# Antibody Fv mutants against a DUF5615 family PIN-like protein

The target is a DUF5615 family PIN-like protein from Haliscomenobacteraceae: MKFIIDAHLPKVVCTYFIELGHEAIHTSDLMLGNKTTDQDITKTADEENAVVISKDSDFYHSFLLFRKPPKLILVKVGNMKLAEVKALFHREAGQLLDLLGNHDLIELHKDQIIAID

The starting Fv, with heavy (HC) and light (LC) chains each numbered sequentially: VH: QVQLVQSGAEVKKPGASVKVSCKAFGYTFLKHNIHWVRQAPGQGLEWVGWIDADLDLTKYAQKFQGRVTMTRDTSISTAYMELSRLRSDDTAVYYCAREEQEYFPRRFDVWGQGTMVTVSS VL: DIQMTQSPSSVSASVGDRVTIACRASQDVSNRLNWYQQRPGKAPQLLIYAASKLQSGVPSRFSGSGSGTDFTLTINSLQPEDFATYYCQQHRNHLWTFGGGTKLEIK

Backbone model:
Amino acid sequence: MKFIIDAHLPKVVCTYFIELGHEAIHTSDLMLGNKTTDQDITKTADEENAVVISKDSDFYHSFLLFRKPPKLILVKVGNMKLAEVKALFHREAGQLLDLLGNHDLIELHKDQIIAID
Amino acid sequence: QVQLVQSGAEVKKPGASVKVSCKAFGYTFLKHNIHWVRQAPGQGLEWVGWIDADLDLTKYAQKFQGRVTMTRDTSISTAYMELSRLRSDDTAVYYCAREEQEYFPRRFDVWGQGTMVTVSS
Amino acid sequence: DIQMTQSPSSVSASVGDRVTIACRASQDVSNRLNWYQQRPGKAPQLLIYAASKLQSGVPSRFSGSGSGTDFTLTINSLQPEDFATYYCQQHRNHLWTFGGGTKLEIK
């Protein structure tokens, strides 16, 4: 699978998916960096058939209206500390990958994963 | 002008270590990964590994795992590759290269001049 | 692991000729395929990235094509400065694998 991880999440999250044999990028590494628009991210995700991982509800609204990005992990962890977010993704990456096989919309919470479709 | 400048040639004995430096100019050092690629005399290019200058994370080719260490000093925009337990077949030119990224495609758009490392008894 | 096979290993051609160099991946690498030129005694230089995109400053006589496992570098109207070795490189599996190289000799 291919993952685009939004700048509001730790860049190290890419490594957990990469270690499991997938492609993952972080928007902070792109030429526009923090100025990379949600519209451009969504367009690229649609073209590459990539999963967007983000805290931003704008991706959720675009998914509902247009099914773009084609897959979305919406991160609903509130103000968790950086180390806790890293640990959450490190622990849950395998299960997230399994769920993405059958689901296009997933919510990741501190204590649960909800597959919505 | 984006440029990578490497340290000078090294002559080493088998069993020694070598540390090659790669100083970056003309860009934000933390924004780009640095790769190391070697080329034995008359041979092709061989990827050694890379370092993420921002996260200080590394990945090495399996062949070099346990013998190579890649580091950086962000205060002087410099990457380092150290290769230990040198053998005669480590004789090569060692290049550093800057990674450029456009979403999923990545490429080495700027290369250092190379550092000759000769390992002889 | 993904292996990259280049063919031919060497080619001789005349100035003005069209030259085609092939690169085959052992697995699907999508468009995660680059081409580099290395002149004798020099560092490699990027020519093509994402299988077909021309790097800034590279002459338009160079082109790349292909996707998945089979890729081609084409040089139209070969020039004397094109005497070099050419390498493909894949990066889809996060291990950066070069092909064995193709040496282009100018007659």
């Amino acid at each position: 699978m291919k993952f685009i991880i939004d700048a509001h999440l730790p860049k190290v999250v890419c490594t957990y998916f990469i270690e499991l044999g997938h492609e993952a990028i972080h928007t902070s590494d792109l030429m526009l960096g923090n100025k990379t628009t949600d519209q451009d991210i969504t367009k690229t995700a649609d073209e590459e058939n990539a999963v967007v991982i983000s805290k931003d509800s704008d991706f959720y609204h675009s998914f509902l209206l247009f099914r773009k990005p084609p897959k979305l992990i919406l991160v609903k962890v509130g103000n968790m500390k950086l180390a806790e977010v890293k640990a959450l993704f490190h622990r849950e990456a395998g299960q997230l990958l399994d769920l993405l096989g059958n689901h296009d919309l997933i919510e990741l919470h501190k204590d649960q994963i909800i597959a919505i479709d | 002008q984006v440029q990578l400048v490497q340290s000078g040639a090294e002559v080493k004995k088998p069993g020694a270590s070598v540390k090659v430096s790669c100083k970056a100019f003309g860009y934000t050092f933390l924004k780009h990964n640095i790769h190391w690629v070697r080329q034995a005399p008359g041979q092709g290019l061989e990827w050694v590994g890379w370092i993420d200058a921002d996260l200080d994370l590394t990945k090495y080719a399996q062949k070099f795992q346990g013998r190579v260490t890649m580091t950086r000093d962000t205060s002087i925009s410099t990457a380092y590759m150290e290769l230990s337990r040198l053998r005669s077949d480590d004789t090569a030119v060692y290049y550093c290269a800057r990674e450029e990224q456009e979403y999923f495609p990545r490429r080495f758009d700027v290369w250092g001049q190379g550092t000759m490392v000769t390992v002889s008894s | 692991d993904i292996q990259m096979t280049q063919s031919p290993s060497s080619v001789s051609a005349s100035v003005g000729d069209r030259v085609t160099i092939a690169c085959r991946a052992s697995q699907d690498v999508s468009n995660r395929l680059n081409w580099y030129q290395q002149r004798p005694g020099k560092a490699p230089q990027l020519l093509i990235y994402a299988a077909s995109k021309l790097q800034s400053g590279v002459p338009s006589r160079f082109s790349g094509s292909g996707s998945g496992t089979d890729f081609t570098l084409t040089i139209n109207s070969l020039q004397p400065e094109d005497f070099a070795t050419y390498y493909c490189q894949q990066h889809r599996n996060h291990l950066w694998t070069f092909g064995g190289g193709t040496k282009l000799e100018i007659k």

All structures and binding outcomes here are computational predictions, not measurements.

## HC p.Tyr103Ile, HC p.Phe104Met and LC p.His94Ile

Predicted binding is far weaker than for the template, the best design so far. In the template, HC Tyr103 rests against target Ile4 and Leu30 and hydrogen-bonds to Asp40, while HC Phe104 meets target Phe3, Ile4 and Ile25. LC His94 touches target Ile18. The mutant cannot be placed reliably, perhaps because it loses both CDR-H3 rings.

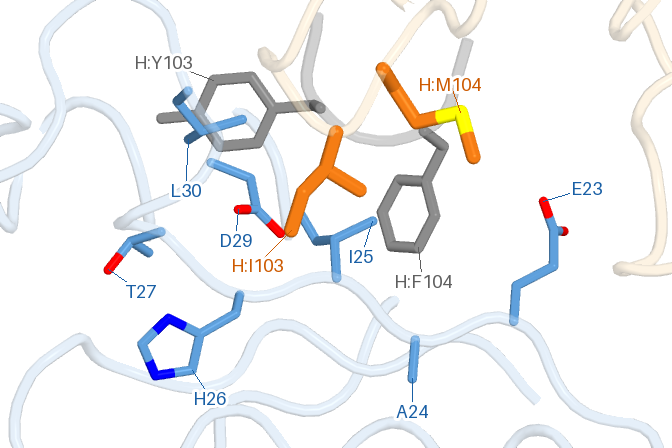
HC p.Phe104Met and p.Tyr103Ile, overlaid on the template pose near target Ile25 and Leu30, with old side chains gray, new ones orange and target residues blue. The close-ups each come from a single predicted structure, whose polar contacts are dashed; the text counts only contacts that most of the models share.

## HC p.Phe104Val, LC p.Arg32Lys and LC p.His94Leu

This mutant also has much weaker predicted binding, with no dependable pose. Valine probably cannot fill the space of HC Phe104, and lysine may not reproduce the salt bridges from LC Arg32 to target Glu23 and Glu48.

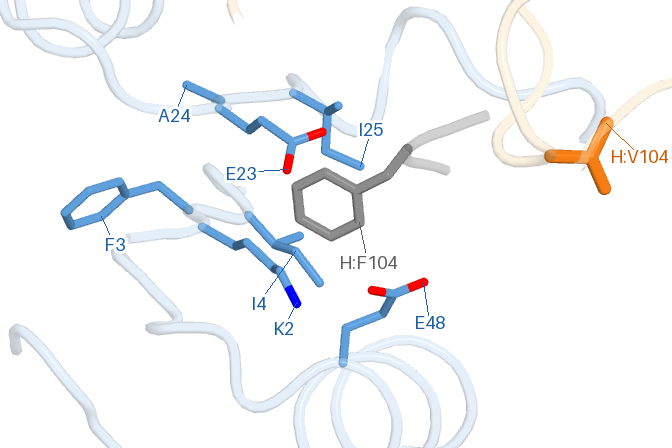
HC p.Phe104Val, overlaid on the template pose near target Phe3, Ile4 and Ile25.

## HC p.Leu55Ile, HC p.Phe104Gly and HC p.Arg106Lys

Predicted binding weakens sharply, and the pose is uncertain. The template's HC Leu55 touches target Lys11 and Val12, and HC Arg106 hydrogen-bonds to the target Ala24 backbone. Both replacements are conservative, making the missing HC Phe104 ring the likeliest cause.

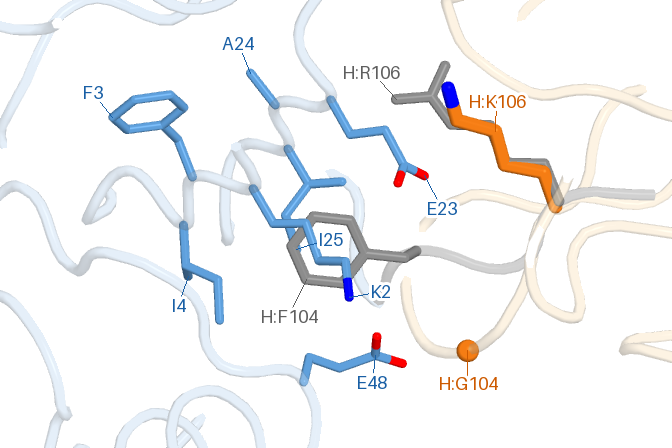
HC p.Phe104Gly and p.Arg106Lys, overlaid on the template pose near target Ile4 and Ala24.

## HC p.Asp52Gly, HC p.Tyr103Phe and LC p.Arg92Pro

The result is far weaker predicted binding, without a trustworthy placement. The mutations remove the charges pairing HC Asp52 with target Lys11 and LC Arg92 with target Glu23, plus the hydroxyl that reaches target Asp40. Their individual costs cannot be separated.

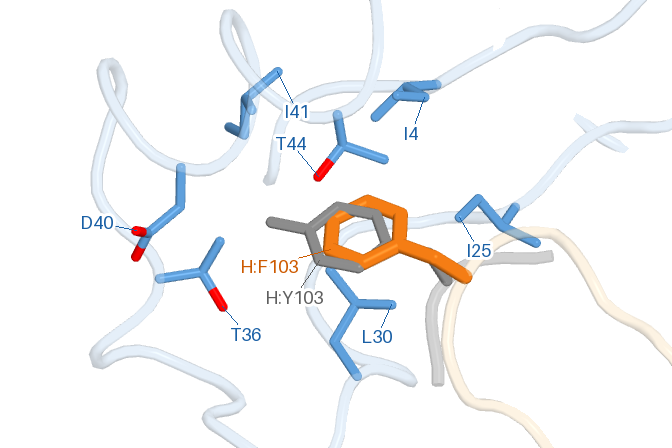
HC p.Tyr103Phe beside target Ile4, Leu30 and Asp40.

## HC p.Tyr103Asn, HC p.Arg106Ile and LC p.Arg32His

Binding is again predicted to be much weaker, and no clear pose emerges. Asparagine lacks tyrosine's broad packing surface, isoleucine's side chain cannot hydrogen-bond to target Ala24, and mostly neutral histidine is a poor salt-bridge partner for target Glu23 and Glu48.

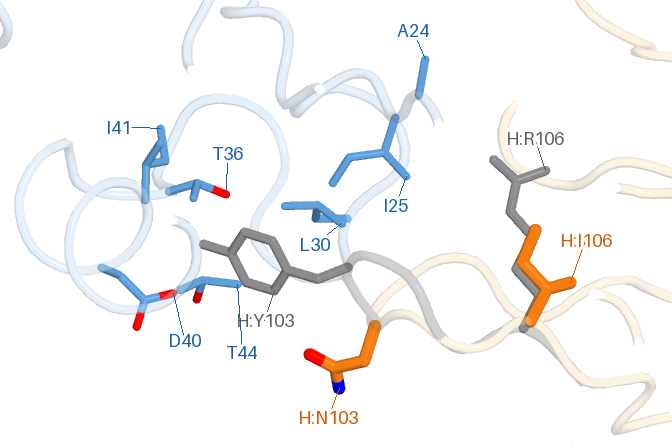
HC p.Tyr103Asn and p.Arg106Ile, overlaid on the template pose near target Ala24 and Asp40.

## LC p.His94Met

Predicted binding is stronger, and this mutant becomes the template. Histidine touches target Ile18 and Glu23 and hydrogen-bonds to the His22 backbone, whereas methionine keeps only the Ile18 contact. A flexible, nonpolar side chain may fit better here, though the contacts alone do not explain the gain.

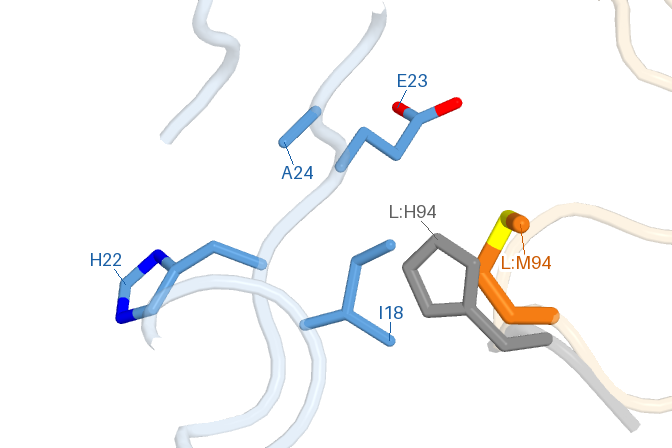
LC p.His94Met beside target Ile18, His22 and Glu23.

## LC p.Arg32Tyr, LC p.Met94Asn and LC p.Trp96Phe

Together these make predicted binding far weaker and leave the pose unresolved. The mutant gives up the LC Arg32 salt bridges and the methionine against target Ile18, either of which could contribute. LC Trp96 has no consistent target contact to lose.

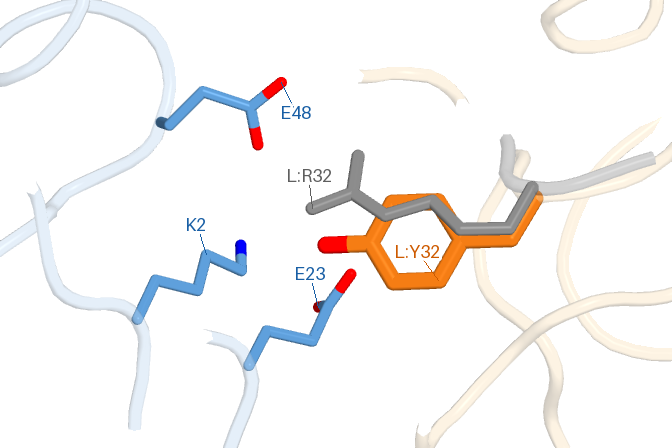
LC p.Arg32Tyr, overlaid on the template pose near target Lys2, Glu23 and Glu48.

## HC p.Gln101Lys, LC p.Arg32Tyr and LC p.Trp96Phe

Stronger predicted binding carries all three mutations into the template. Where HC Gln101 only grazes the target, lysine forms a salt bridge with target Asp29. LC Tyr32 hydrogen-bonds to target Lys2 and Glu48, sacrificing arginine's salt bridges but removing a positive charge beside Lys2. LC Phe96 makes no lasting contact. Elsewhere, HC Trp50 and Leu57 gain packing against target Ile18 and Thr15, respectively, while LC Arg92 loses its bridge to target Glu23.

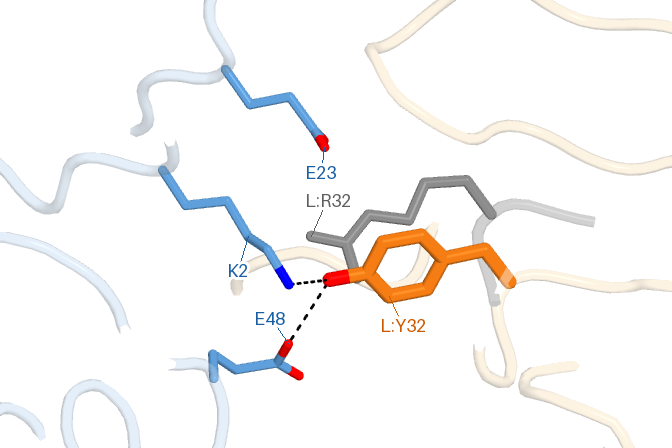
LC p.Arg32Tyr beside target Lys2, Glu23 and Glu48.

## LC p.Met94Asn

Predicted binding is essentially unchanged, so methionine stays. In this template it touches target Glu23, while asparagine instead hydrogen-bonds to the target His22 backbone. This mutant differs from the earlier LC triple mutant only by HC Lys101, so that lysine greatly strengthens predicted binding in this background, plausibly through its salt bridge.

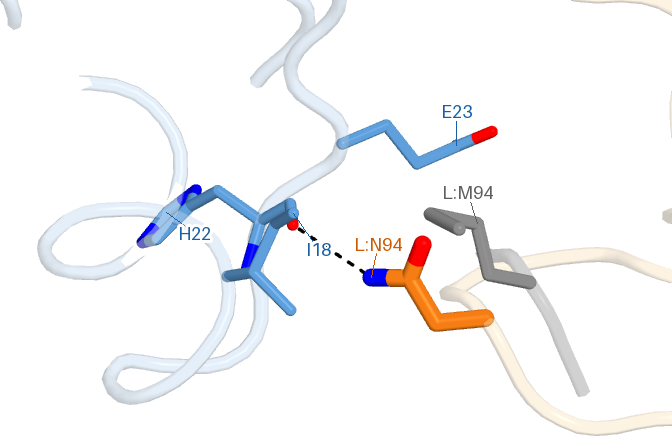
LC p.Met94Asn beside target Ile18, His22 and Glu23.

## HC p.Trp50Val, HC p.Lys101Arg and HC p.Tyr103Ala

Modelled binding is far weaker, and the Fv sits differently. HC residue 50 moves from target Ile18 to Met31, HC residue 101 pairs with target Glu47 instead of Asp29, and HC Ala103 meets target Glu48, away from tyrosine's former partners. The new contacts apparently do not compensate for the old.

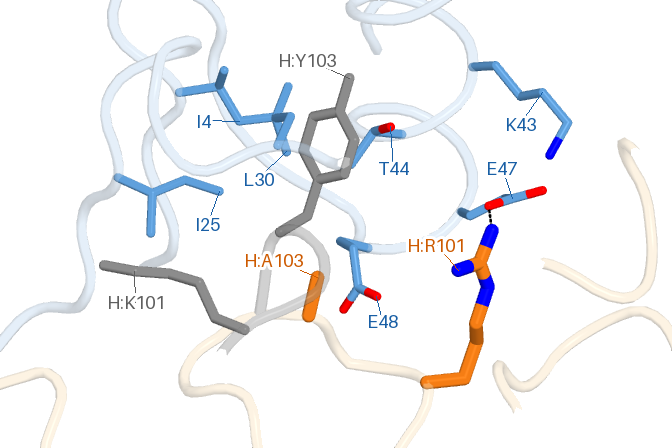
HC p.Tyr103Ala and p.Lys101Arg with target Leu30, Glu47 and Glu48.

## HC p.Leu55Trp

This mutation weakens predicted binding. Leucine lies against target Lys11 and Val12, whereas tryptophan meets Val12 and Thr15. The salt bridge from HC Asp52 to target Lys11 also disappears, suggesting that the bulky ring disturbs the fit of CDR-H2.

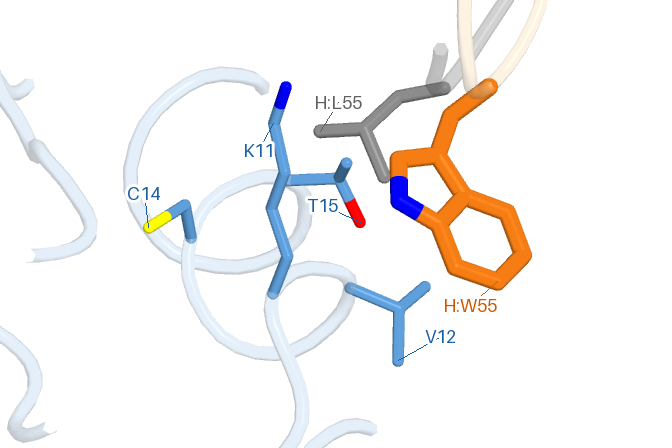
HC p.Leu55Trp beside target Lys11, Val12 and Thr15.

## HC p.Lys31Asn, HC p.Leu57Gln and HC p.Tyr103Asn

Much weaker binding is predicted, with no reliable pose. In the template, HC Lys31 touches target Asp29, and HC Leu57 lies along target Thr15, Ile18 and Glu19. Polar amides may be poor substitutes for the packing surfaces of leucine and tyrosine.

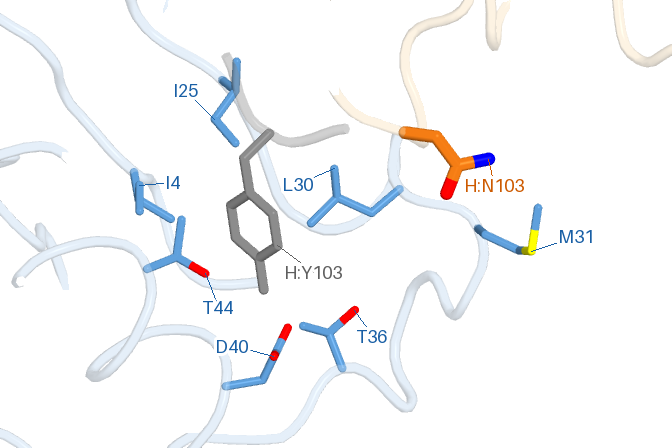
HC p.Tyr103Asn, overlaid on the template pose near target Ile4, Leu30 and Asp40.

## HC p.Leu57Phe, HC p.Tyr103Gly and LC p.Leu95Ile

Predicted binding stays about level, and the template is kept. HC Phe57 retains leucine's partners, and LC residue 95 makes no stable contact either way. HC Gly103 loses tyrosine's packing but hydrogen-bonds backbone to backbone with target Asp29, while HC Arg106 regains its bond to target Ala24. These bonds, or the new phenylalanine, may offset the loss.

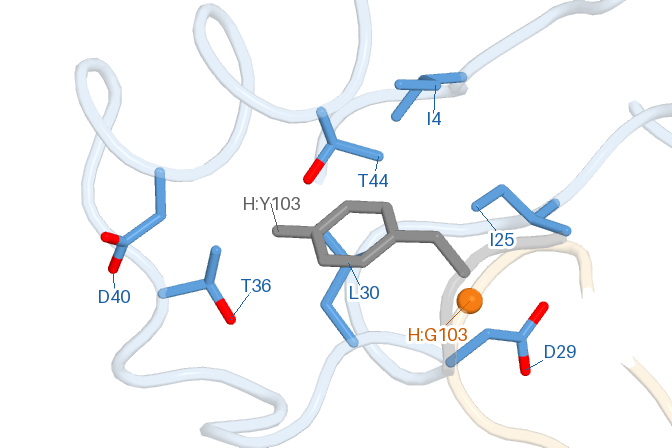
HC p.Tyr103Gly beside target Asp29, Leu30 and Asp40.

## HC p.Trp50Phe, HC p.Pro105Lys and LC p.Asn93Asp

This mutant has stronger predicted binding and becomes the template. The mutated residues offer little explanation: HC Phe50 loses tryptophan's contact with target Ile18, HC residue 105 still only brushes target Glu48, and LC Asp93 brings a like charge near target Glu23. The benefit may be indirect, as HC Arg106 gains a salt bridge to that glutamate and HC Lys101 now touches target Ile25.

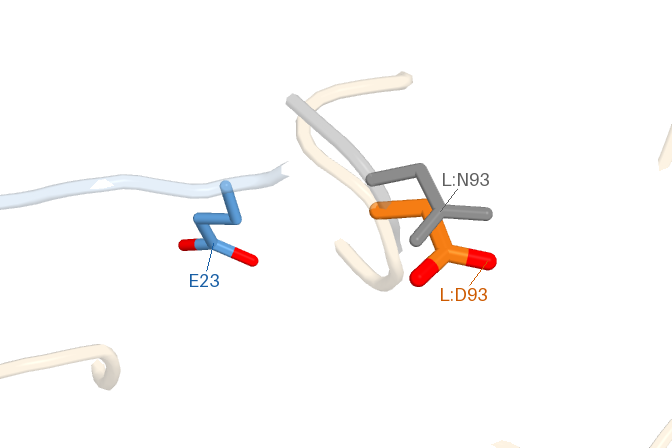
LC p.Asn93Asp beside target Glu23.

## HC p.Tyr103Gly

Alone, this mutation gives weaker predicted binding and is not kept. Tyrosine nestles among target Ile4, Ile25, Leu30, Ile41 and Thr44 and hydrogen-bonds to Asp40, whereas glycine scarcely reaches the surface. HC Lys105 gains a salt bridge to target Glu48, but HC Arg106 loses its own. Glycine's earlier backbone bond to target Asp29 is absent, suggesting that tolerance of glycine depends on its surroundings.

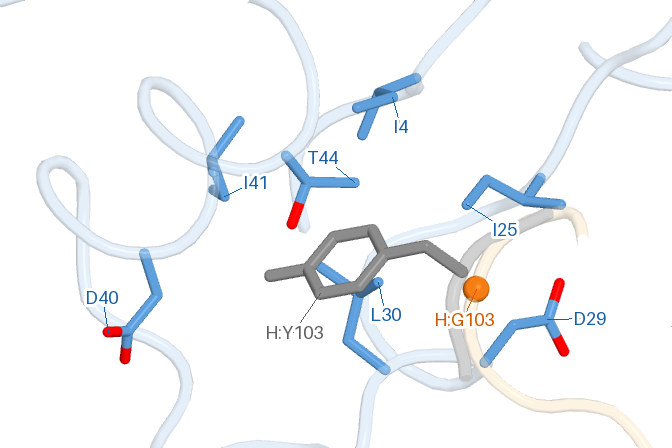
HC p.Tyr103Gly beside target Ile25, Leu30 and Asp40.

## The final design and what the target favors

The best design combines HC p.Trp50Phe, p.Gln101Lys and p.Pro105Lys with LC p.Arg32Tyr, p.Asn93Asp, p.His94Met and p.Trp96Phe. Its predicted binding is far stronger than that of the starting Fv, and its interface is modelled confidently.

Final sequence: VH: QVQLVQSGAEVKKPGASVKVSCKAFGYTFLKHNIHWVRQAPGQGLEWVGFIDADLDLTKYAQKFQGRVTMTRDTSISTAYMELSRLRSDDTAVYYCAREEKEYFKRRFDVWGQGTMVTVSS VL: DIQMTQSPSSVSASVGDRVTIACRASQDVSNYLNWYQQRPGKAPQLLIYAASKLQSGVPSRFSGSGSGTDFTLTINSLQPEDFATYYCQQHRDMLFTFGGGTKLEIK

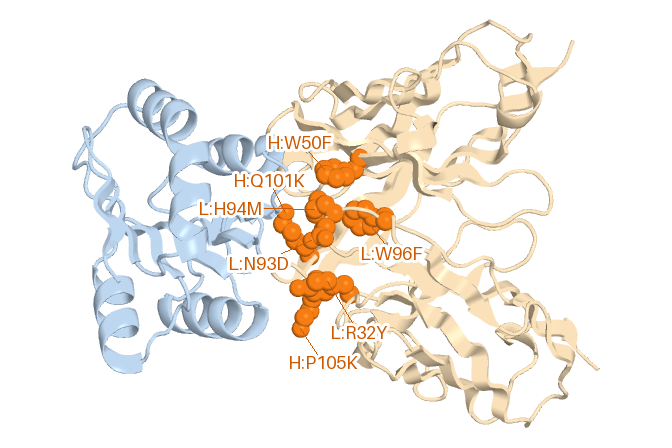
The final complex, with the target pale blue, the Fv pale orange and mutated side chains as orange spheres.

The predictions favor aromatic residues at HC 103 and 104, covering the hydrophobic patch around target Ile4 and Ile25, although Phe104 is never mutated alone. Around them, they favor complementary charges: HC Lys101 for target Asp29 has the clearest support, while contacts suggest HC Asp52 and Asp54 for target Lys11, and HC Arg106 for target Glu23. LC Tyr32 appears to suit the oppositely charged target Lys2 and Glu48, and LC 94 accepts methionine or asparagine.

The predictions argue against replacing HC Leu55 with bulky tryptophan, shrinking HC Phe104, or removing HC Tyr103 without compensating contacts.